# Designing a nanobody against a DUF2170 family protein

The target is a DUF2170 family protein from Pseudomonadota, possibly a single domain of it: MENEAMSQQWTTKALYDAINATEEFPHREHLTLTLEHGTDPSISLELASYGDLHVHLAASGEQVFVSTVLCHADQVDDRAGFNDACLRLNPHNPLSNIGITTVGDEDVYTIFGELSSRSPLSNIIEEILVLAHNTIRAAHELKSFIH

The starting nanobody, numbered sequentially rather than by an antibody scheme: QVQLVESGGGLVQAGGSLRLSCAASGNIDIIIARGWYRQTPGSQRELVATINELELPSAGNTNYVDSVKGRFTISGDNAKNTVYLQMSSLKPEDTAVYYCNLIEFSELPPKNYDYWGQGTQVTVSS

This is the structural model for those sequences.
């Protein structure tokens, strides 16, 4: 039972500090971590061991969000076929899945995951790494759709 | 299971050119990245150039250490599982053992594997 110091909700700043200090992140020497300050702070991770993949992490109230961009909608000619393929792939993705979100006036396909903001750091690290793996697999499996 | 074999090293005069090749063999699942590193005695291995095989907006493309930009070019031939380093305008400071690197993603279990060649010597005489 670990109902102690870490039962509180993560903030983005606290999460940044914890990830920056931990030795539990594999290939830590290949991780670049940047805290984006402001009213809605976020963390940008660059995972050099995953082809310099950029992953975004933020805590907001009850949840921690992890995401990365798979592709932009204008890179896909056959949106209906691509959407079907994404939906069929999703049941095989652990912990994070493909969705569409809007950035500015443009749709982007993202891989995203959500955890309780009371999750232990080890679970958040696992979420980040599994999301990276899902992104690599999705890029490989869906490459024929993406230009 | 993946083996990398470098070739193309040797002795060259300053200002000259060399082309290094690195052929990969074995069962390769998903290639994340390939690259060239170099090392001189008493120093740590230094990145020279990498090429990202993932074509994602969230991932990088090619990277070069500043000291070789404009002089070295990394390229790949996926049909031959080979990565090249074209080196031109070589300087004595480029003298080192050059190592090929390949990063593979394997699905089961999901994990990245780093593979390294045995290295090829490049010597640039003044």
């Amino acid at each position: 039972m670990e109902n102690e110091a870490m039962s509180q909700q993560w903030t983005t700043k606290a999460l940044y500090d914890a990830i920056n200090a931990t030795e539990e992140f594999p290939h830590r020497e290949h991780l670049t971590l940047t805290l984006e300050h402001g009213t809605d702070p976020s963390i940008s991770l660059e995972l050099a061991s995953y082809g310099d993949l950029h992953v975004h992490l933020a805590a907001s109230g009850e949840q921690v969000f992890v995401s990365t961009v798979l592709c932009h909608a204008d890179q896909v000619d056959d949106r209906a076929g691509f959407n079907d393929a994404c939906l069929r792939l999703n049941p095989h993705n652990p912990l994070s899945n493909i969705g569409i979100t809007t950035v500015g006036d443009e749709d982007v396909y993202t891989i995203f995951g959500e955890l309780s903001s009371r999750s232990p750091l080890s679970n958040i690290i696992e979420e980040i790494l599994v999301l990276a793996h899902n992104t690599i697999r999705a890029a490989h499996e869906l490459k024929s759709f993406i230009h | 299971q993946v083996q990398l074999v470098e070739s193309g090293g040797g002795l060259v005069q300053a200002g000259g050119s060399l082309r290094l090749s690195c052929a990969a063999s074995g069962n390769i699942d998903i290639i994340i990245a390939r690259g060239w590193y170099r090392q001189t005695p008493g120093s740590q291995r230094e990145l020279v150039a990498t090429i990202n095989e993932l074509e994602l907006p969230s991932a990088g493309n090619t990277n070069y250490v500043d000291s070789v930009k404009g002089r070295f070019t990394i390229s790949g031939d996926n049909a031959k599982n080979t990565v090249y380093l074209q080196m031109s305008s070589l300087k004595p400071e480029d003298t080192a053992v050059y190592y090929c690197n390949l990063i593979e993603f394997s699905e089961l279990p999901p994990k990245n594997y780093d593979y390294w060649g045995q290295g090829t010597q490049v010597t640039v005489s003044s």

Every structure and every shift in binding described here comes from computation, and none has been checked by experiment.

1. What does A59R do in the nanobody's CDR2? It is predicted to be harmful, so the starting sequence remains the incumbent. Neither version settles into a reliable pose, which leaves the comparison uncertain and offers no contacts to explain it.

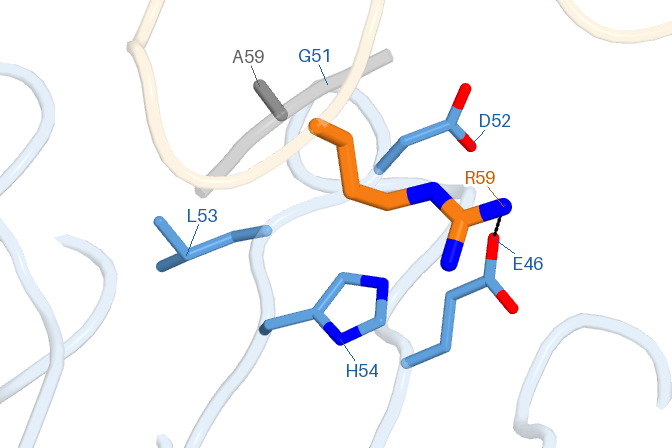
A59R near target E46 and G51 to H54, with the old side chain gray, the new one orange and target residues blue. Only one of the repeated predictions is pictured each time, with dashes for its possible hydrogen bonds; a bond that most other predictions lack is treated as absent in the text.

2. How about E55P, in the same loop? Predicted affinity increases, and this design becomes the incumbent. Where the glutamate version could not be placed reliably, proline rests against A139 and K143 on a target helix. Its ring restricts the backbone and may hold CDR2 in a shape that fits.

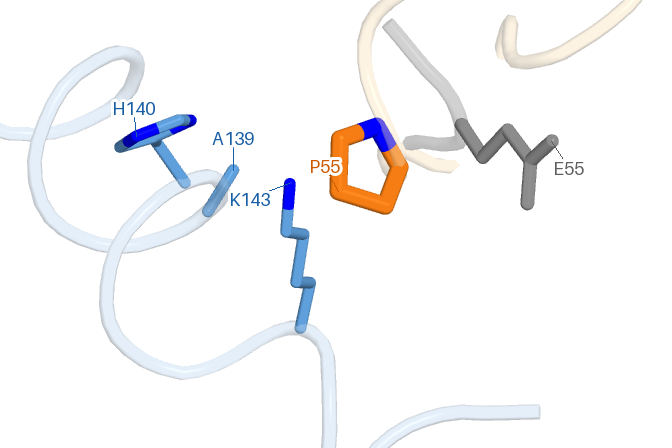
E55P with target A139, H140 and K143.

3. What if P55M is paired with F105T in CDR3? The pair underperforms in silico and is dropped. In the incumbent, P55 meets target A139 and K143, while F105 lies against target H133 and I136. With flexible methionine and small, polar threonine, no dependable pose remains; either mutation could be responsible.

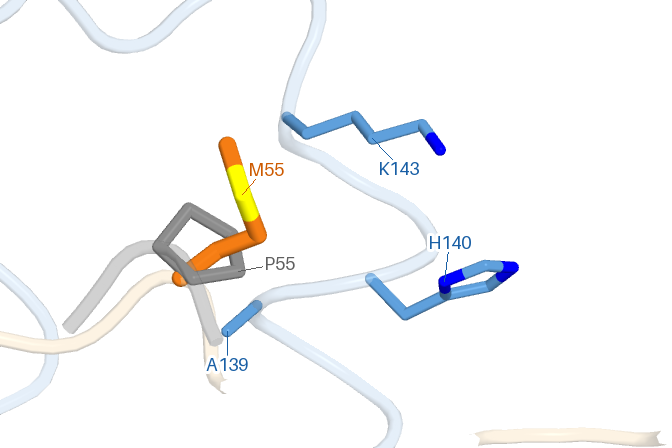
P55M with target A139, H140 and K143.

4. Can the CDR2 neighbors take P55I and L56M together? This design is less likely to bind, by the model, and the incumbent stays. P55 had packed against target A139 and K143, and L56 against target L70 and A139; now the pose is uncertain. Both replacements are hydrophobic, suggesting that shape matters here too.

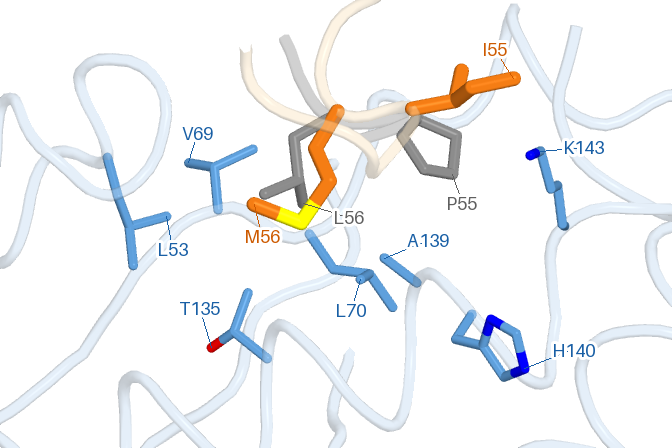
P55I and L56M with target L53, V69, L70, T135, A139, H140 and K143.

5. What comes of N112V in CDR3? It is predicted to be helpful and is kept. Asparagine hydrogen-bonded to the backbone of target S49 and leaned on target Y50. Valine keeps only the Y50 contact, while nanobody N63 gains a hydrogen bond to target D52. A nonpolar side chain may suit the aromatic ring better, and it costs less to remove from water.

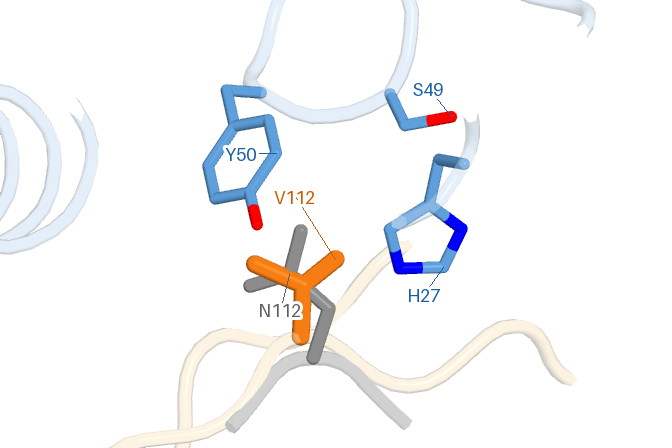
N112V with target H27, S49 and Y50.

6. And E107G, also in CDR3? Predicted affinity decreases, so glutamate stays. E107 packed against target R137 and formed a salt bridge with it. Glycine makes no lasting contact, and nanobody N63 loses its bond to target D52. Glycine also loosens the backbone, so this design alone cannot pin the decline on the missing charge.

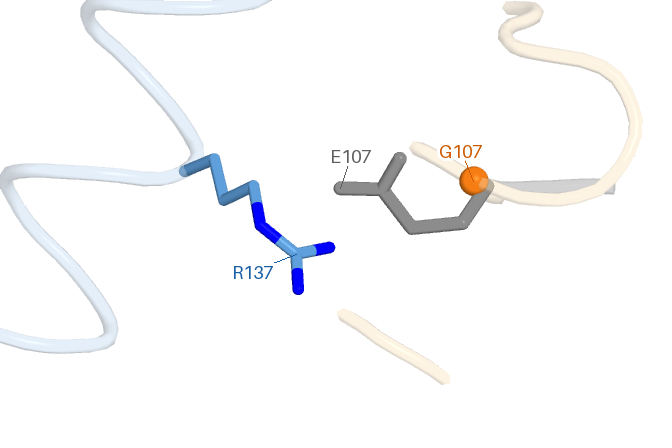
E107G with target R137.

7. How do P57M in CDR2 and E107M in CDR3 fare together? They underperform the incumbent in silico and are discarded. P57 touched target V69 and L70, whereas methionine reaches only V69. M107 merely grazes target R137, without the salt bridge. Nanobody P55 also leaves target A139, and N63 lets go of target D52. The blame cannot be assigned to either mutation alone.

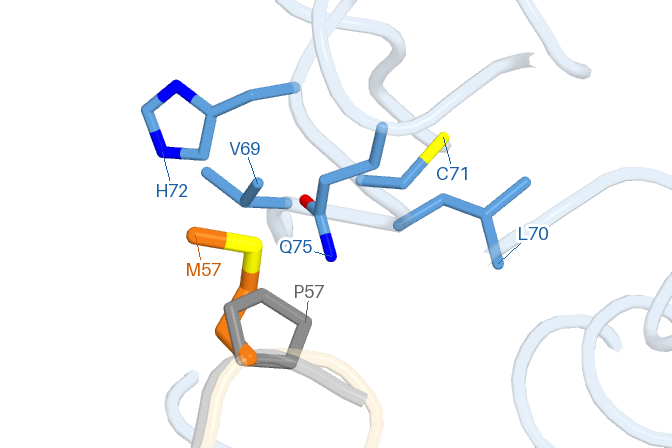
P57M with target V69, L70, C71, H72 and Q75.

8. What happens in CDR1 with A33Q? The design is more likely to bind, by the model, and takes over as incumbent. Alanine had no lasting contact, while the longer, polar glutamine just reaches target G51 and D52. Its amide could suit the aspartate, but so faint a touch explains little.

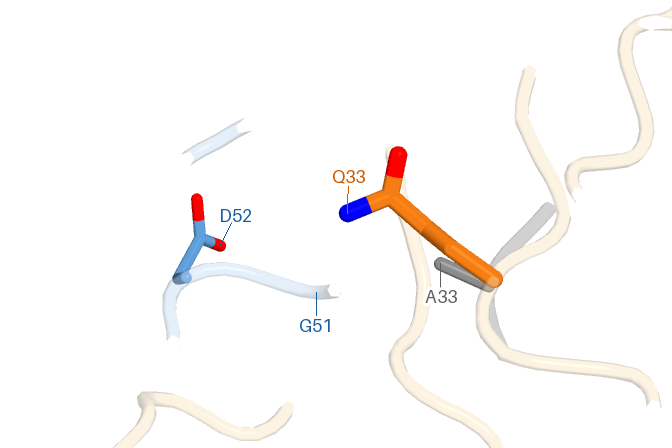
A33Q with target G51 and D52.

9. Suppose I32V in CDR1 comes with P57A in CDR2? Predicted affinity rises, and both are carried forward. The shorter V32 keeps target I136 but gives up target Y50. P57 lay along the target strand from V69 to H72; alanine packs against C71 and makes a backbone hydrogen bond with L70. Nanobody Q33 now packs against target G51, while L56 leaves target L70. Removing proline frees a backbone NH and may ease strand pairing, though neither mutation is tested alone.

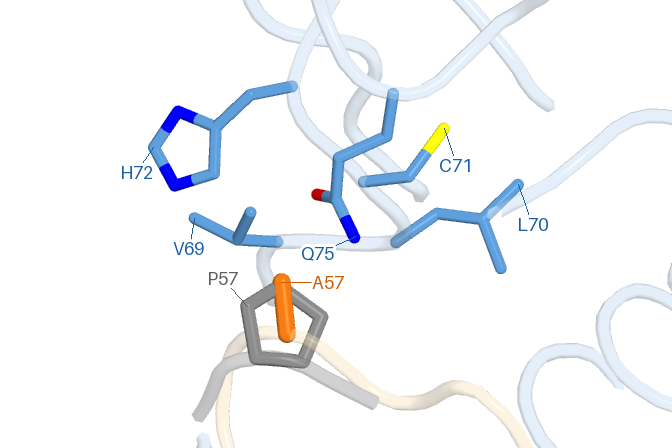
P57A with target V69, L70, C71, H72 and Q75.

10. What does L54K do in CDR2? It is predicted to be very harmful, and leucine stays. L54 sat against I136, A139 and H140 of the target helix, and lysine holds none of them. Nanobody Q33, L56 and A57 lose contacts too, including the backbone bond to target L70, although V32 and N52 gain some. A charged side chain probably cannot settle on this largely nonpolar patch.

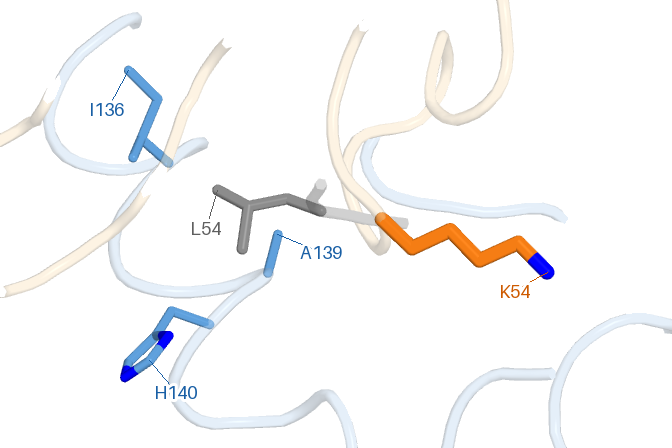
L54K with target I136, A139 and H140.

11. Does the isomer swap L56I in CDR2 matter? It outperforms the incumbent in silico and replaces it. Leucine touched only target A139, whereas isoleucine packs against T135, I136 and A139. Nanobody S58 also gains a backbone hydrogen bond with target V69. Branching nearer the backbone may both fit the helix and favor the extended shape needed for strand pairing.

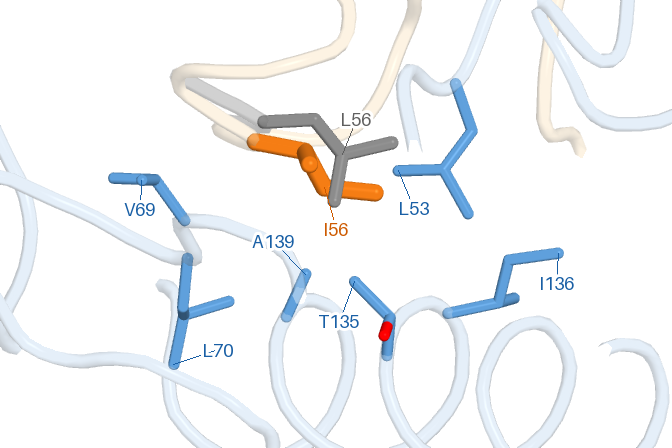
L56I with target L53, V69, L70, T135, I136 and A139.

12. What about P55F in CDR2? Predicted affinity falls sharply, and proline is retained. P55 nestled against target A139, K143 and I146, but phenylalanine finds no stable contact. The backbone of nanobody E53 gains a hydrogen bond to target K143, yet Q33 loses its bond to target D52, and S58 its bonds to target H54 and T68. Every alternative tried at position 55 fares worse, some alongside other mutations, suggesting that proline's compact rigidity organizes the loop.

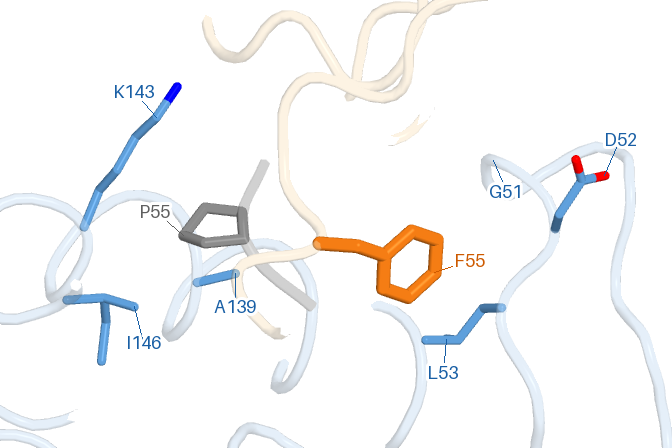
P55F with target G51, D52, L53, A139, K143 and I146.

13. Does P110K in CDR3 behave the same way? It is predicted to be harmless but brings no gain, so the incumbent stands. Proline packed against target H133, which lysine only brushes. That contact appears to contribute little.

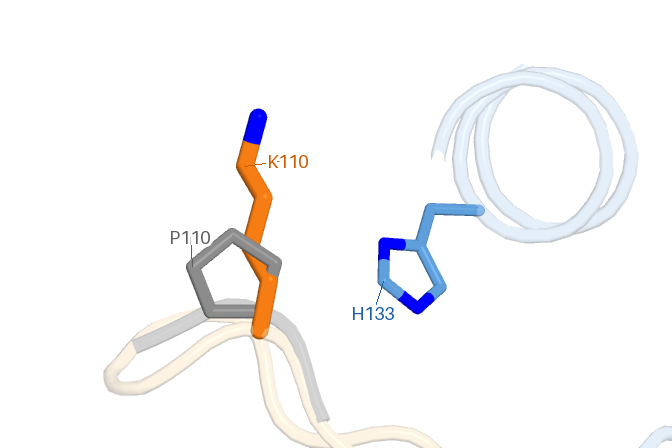
P110K with target H133.

14. What follows from Q33V in CDR1 with P110G in CDR3? The design is less likely to bind, by the model, and is set aside. Q33 packed against target G51 and hydrogen-bonded to D52; valine only skims G51. Glycine likewise keeps just a trace of proline's contact with target H133. Nanobody V112 leaves target H27, though N52, A57 and A59 gain packing. The tolerance of P110K casts suspicion on Q33V, but glycine's flexibility could also contribute.

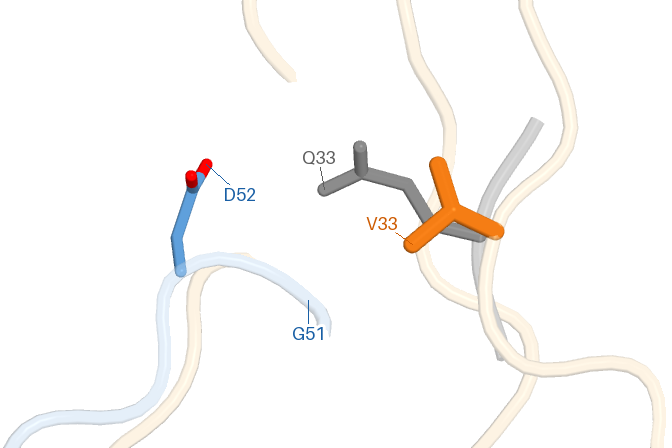
Q33V with target G51 and D52.

15. How does R34M in CDR1 compare? Predicted affinity is essentially unchanged, and the incumbent keeps its arginine. Neither side chain stays in contact with the target, which is consistent with the charge mattering little here.

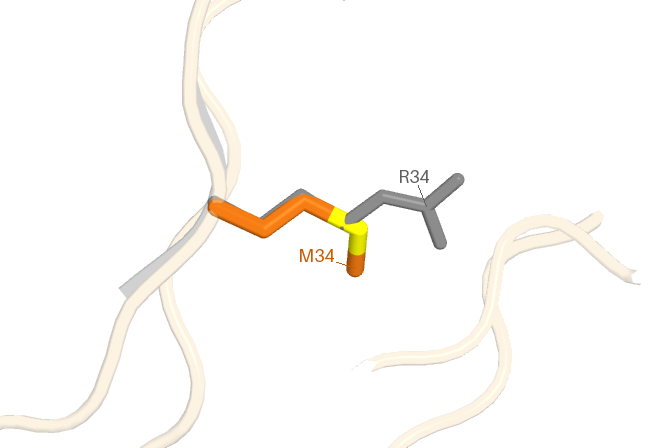
R34M, with no target residue near enough to be drawn.

16. What does E107A do in CDR3? It performs about as well as the incumbent in silico and is not adopted. Alanine gives up both the packing and the salt bridge with target R137, so these seem dispensable in this design. The earlier decline with glycine may reflect backbone flexibility, and that with methionine its partner P57M, although both arose in an older incumbent.

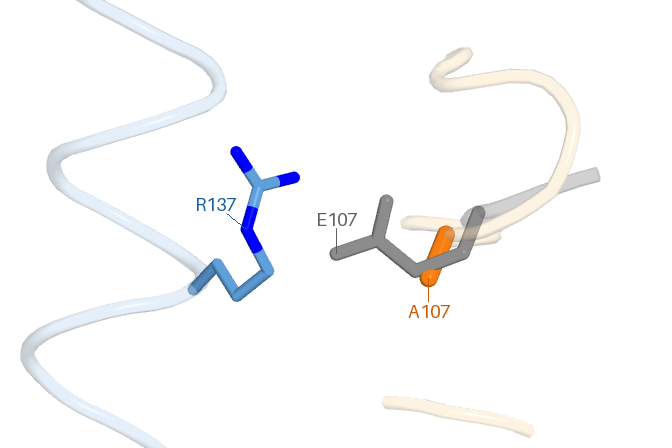
E107A with target R137.

The best overall is design 11, which carries I32V, A33Q, E55P, L56I, P57A and N112V. It far outperforms the start in silico and has a confidently predicted interface.

Its sequence is: QVQLVESGGGLVQAGGSLRLSCAASGNIDIIVQRGWYRQTPGSQRELVATINELPIASAGNTNYVDSVKGRFTISGDNAKNTVYLQMSSLKPEDTAVYYCNLIEFSELPPKVYDYWGQGTQVTVSS

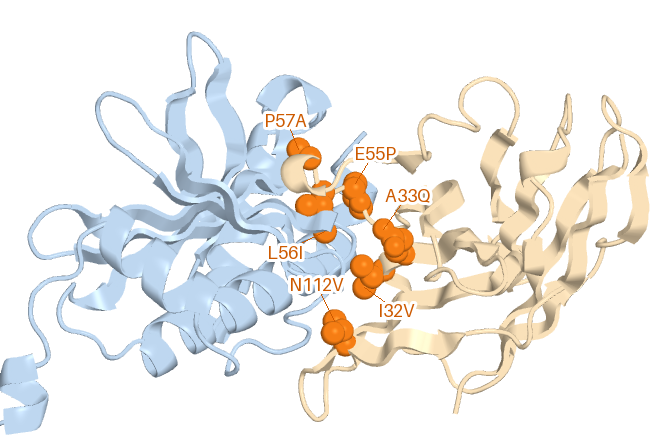
The final complex, with the target pale blue, the nanobody pale orange and side chains that differ from the start as orange spheres.

What, then, does this target want? The predictions favor nonpolar side chains along its helix from H133 to K143. CDR2 supplies the core: leucine at 54, proline at 55 and isoleucine at 56 cluster around target A139. Nanobody V32 and F105 add packing on target I136, and I30 on target H140, though none of these is tested alone.

Beside the helix, the predictions favor backbone pairing with the target's strands, through a small alanine at 57 bonding to L70 and serine at 58 bonding to H54 and V69. They also favor a polar glutamine at 33 for target D52, and a nonpolar valine at 112 against target H27 and Y50.

Nanobody positions 34, 107 and 110 look more permissive. The changes to avoid, by the model, are above all a positive charge at 54 and a bulky replacement for P55, and more tentatively glycine at 107 or 110.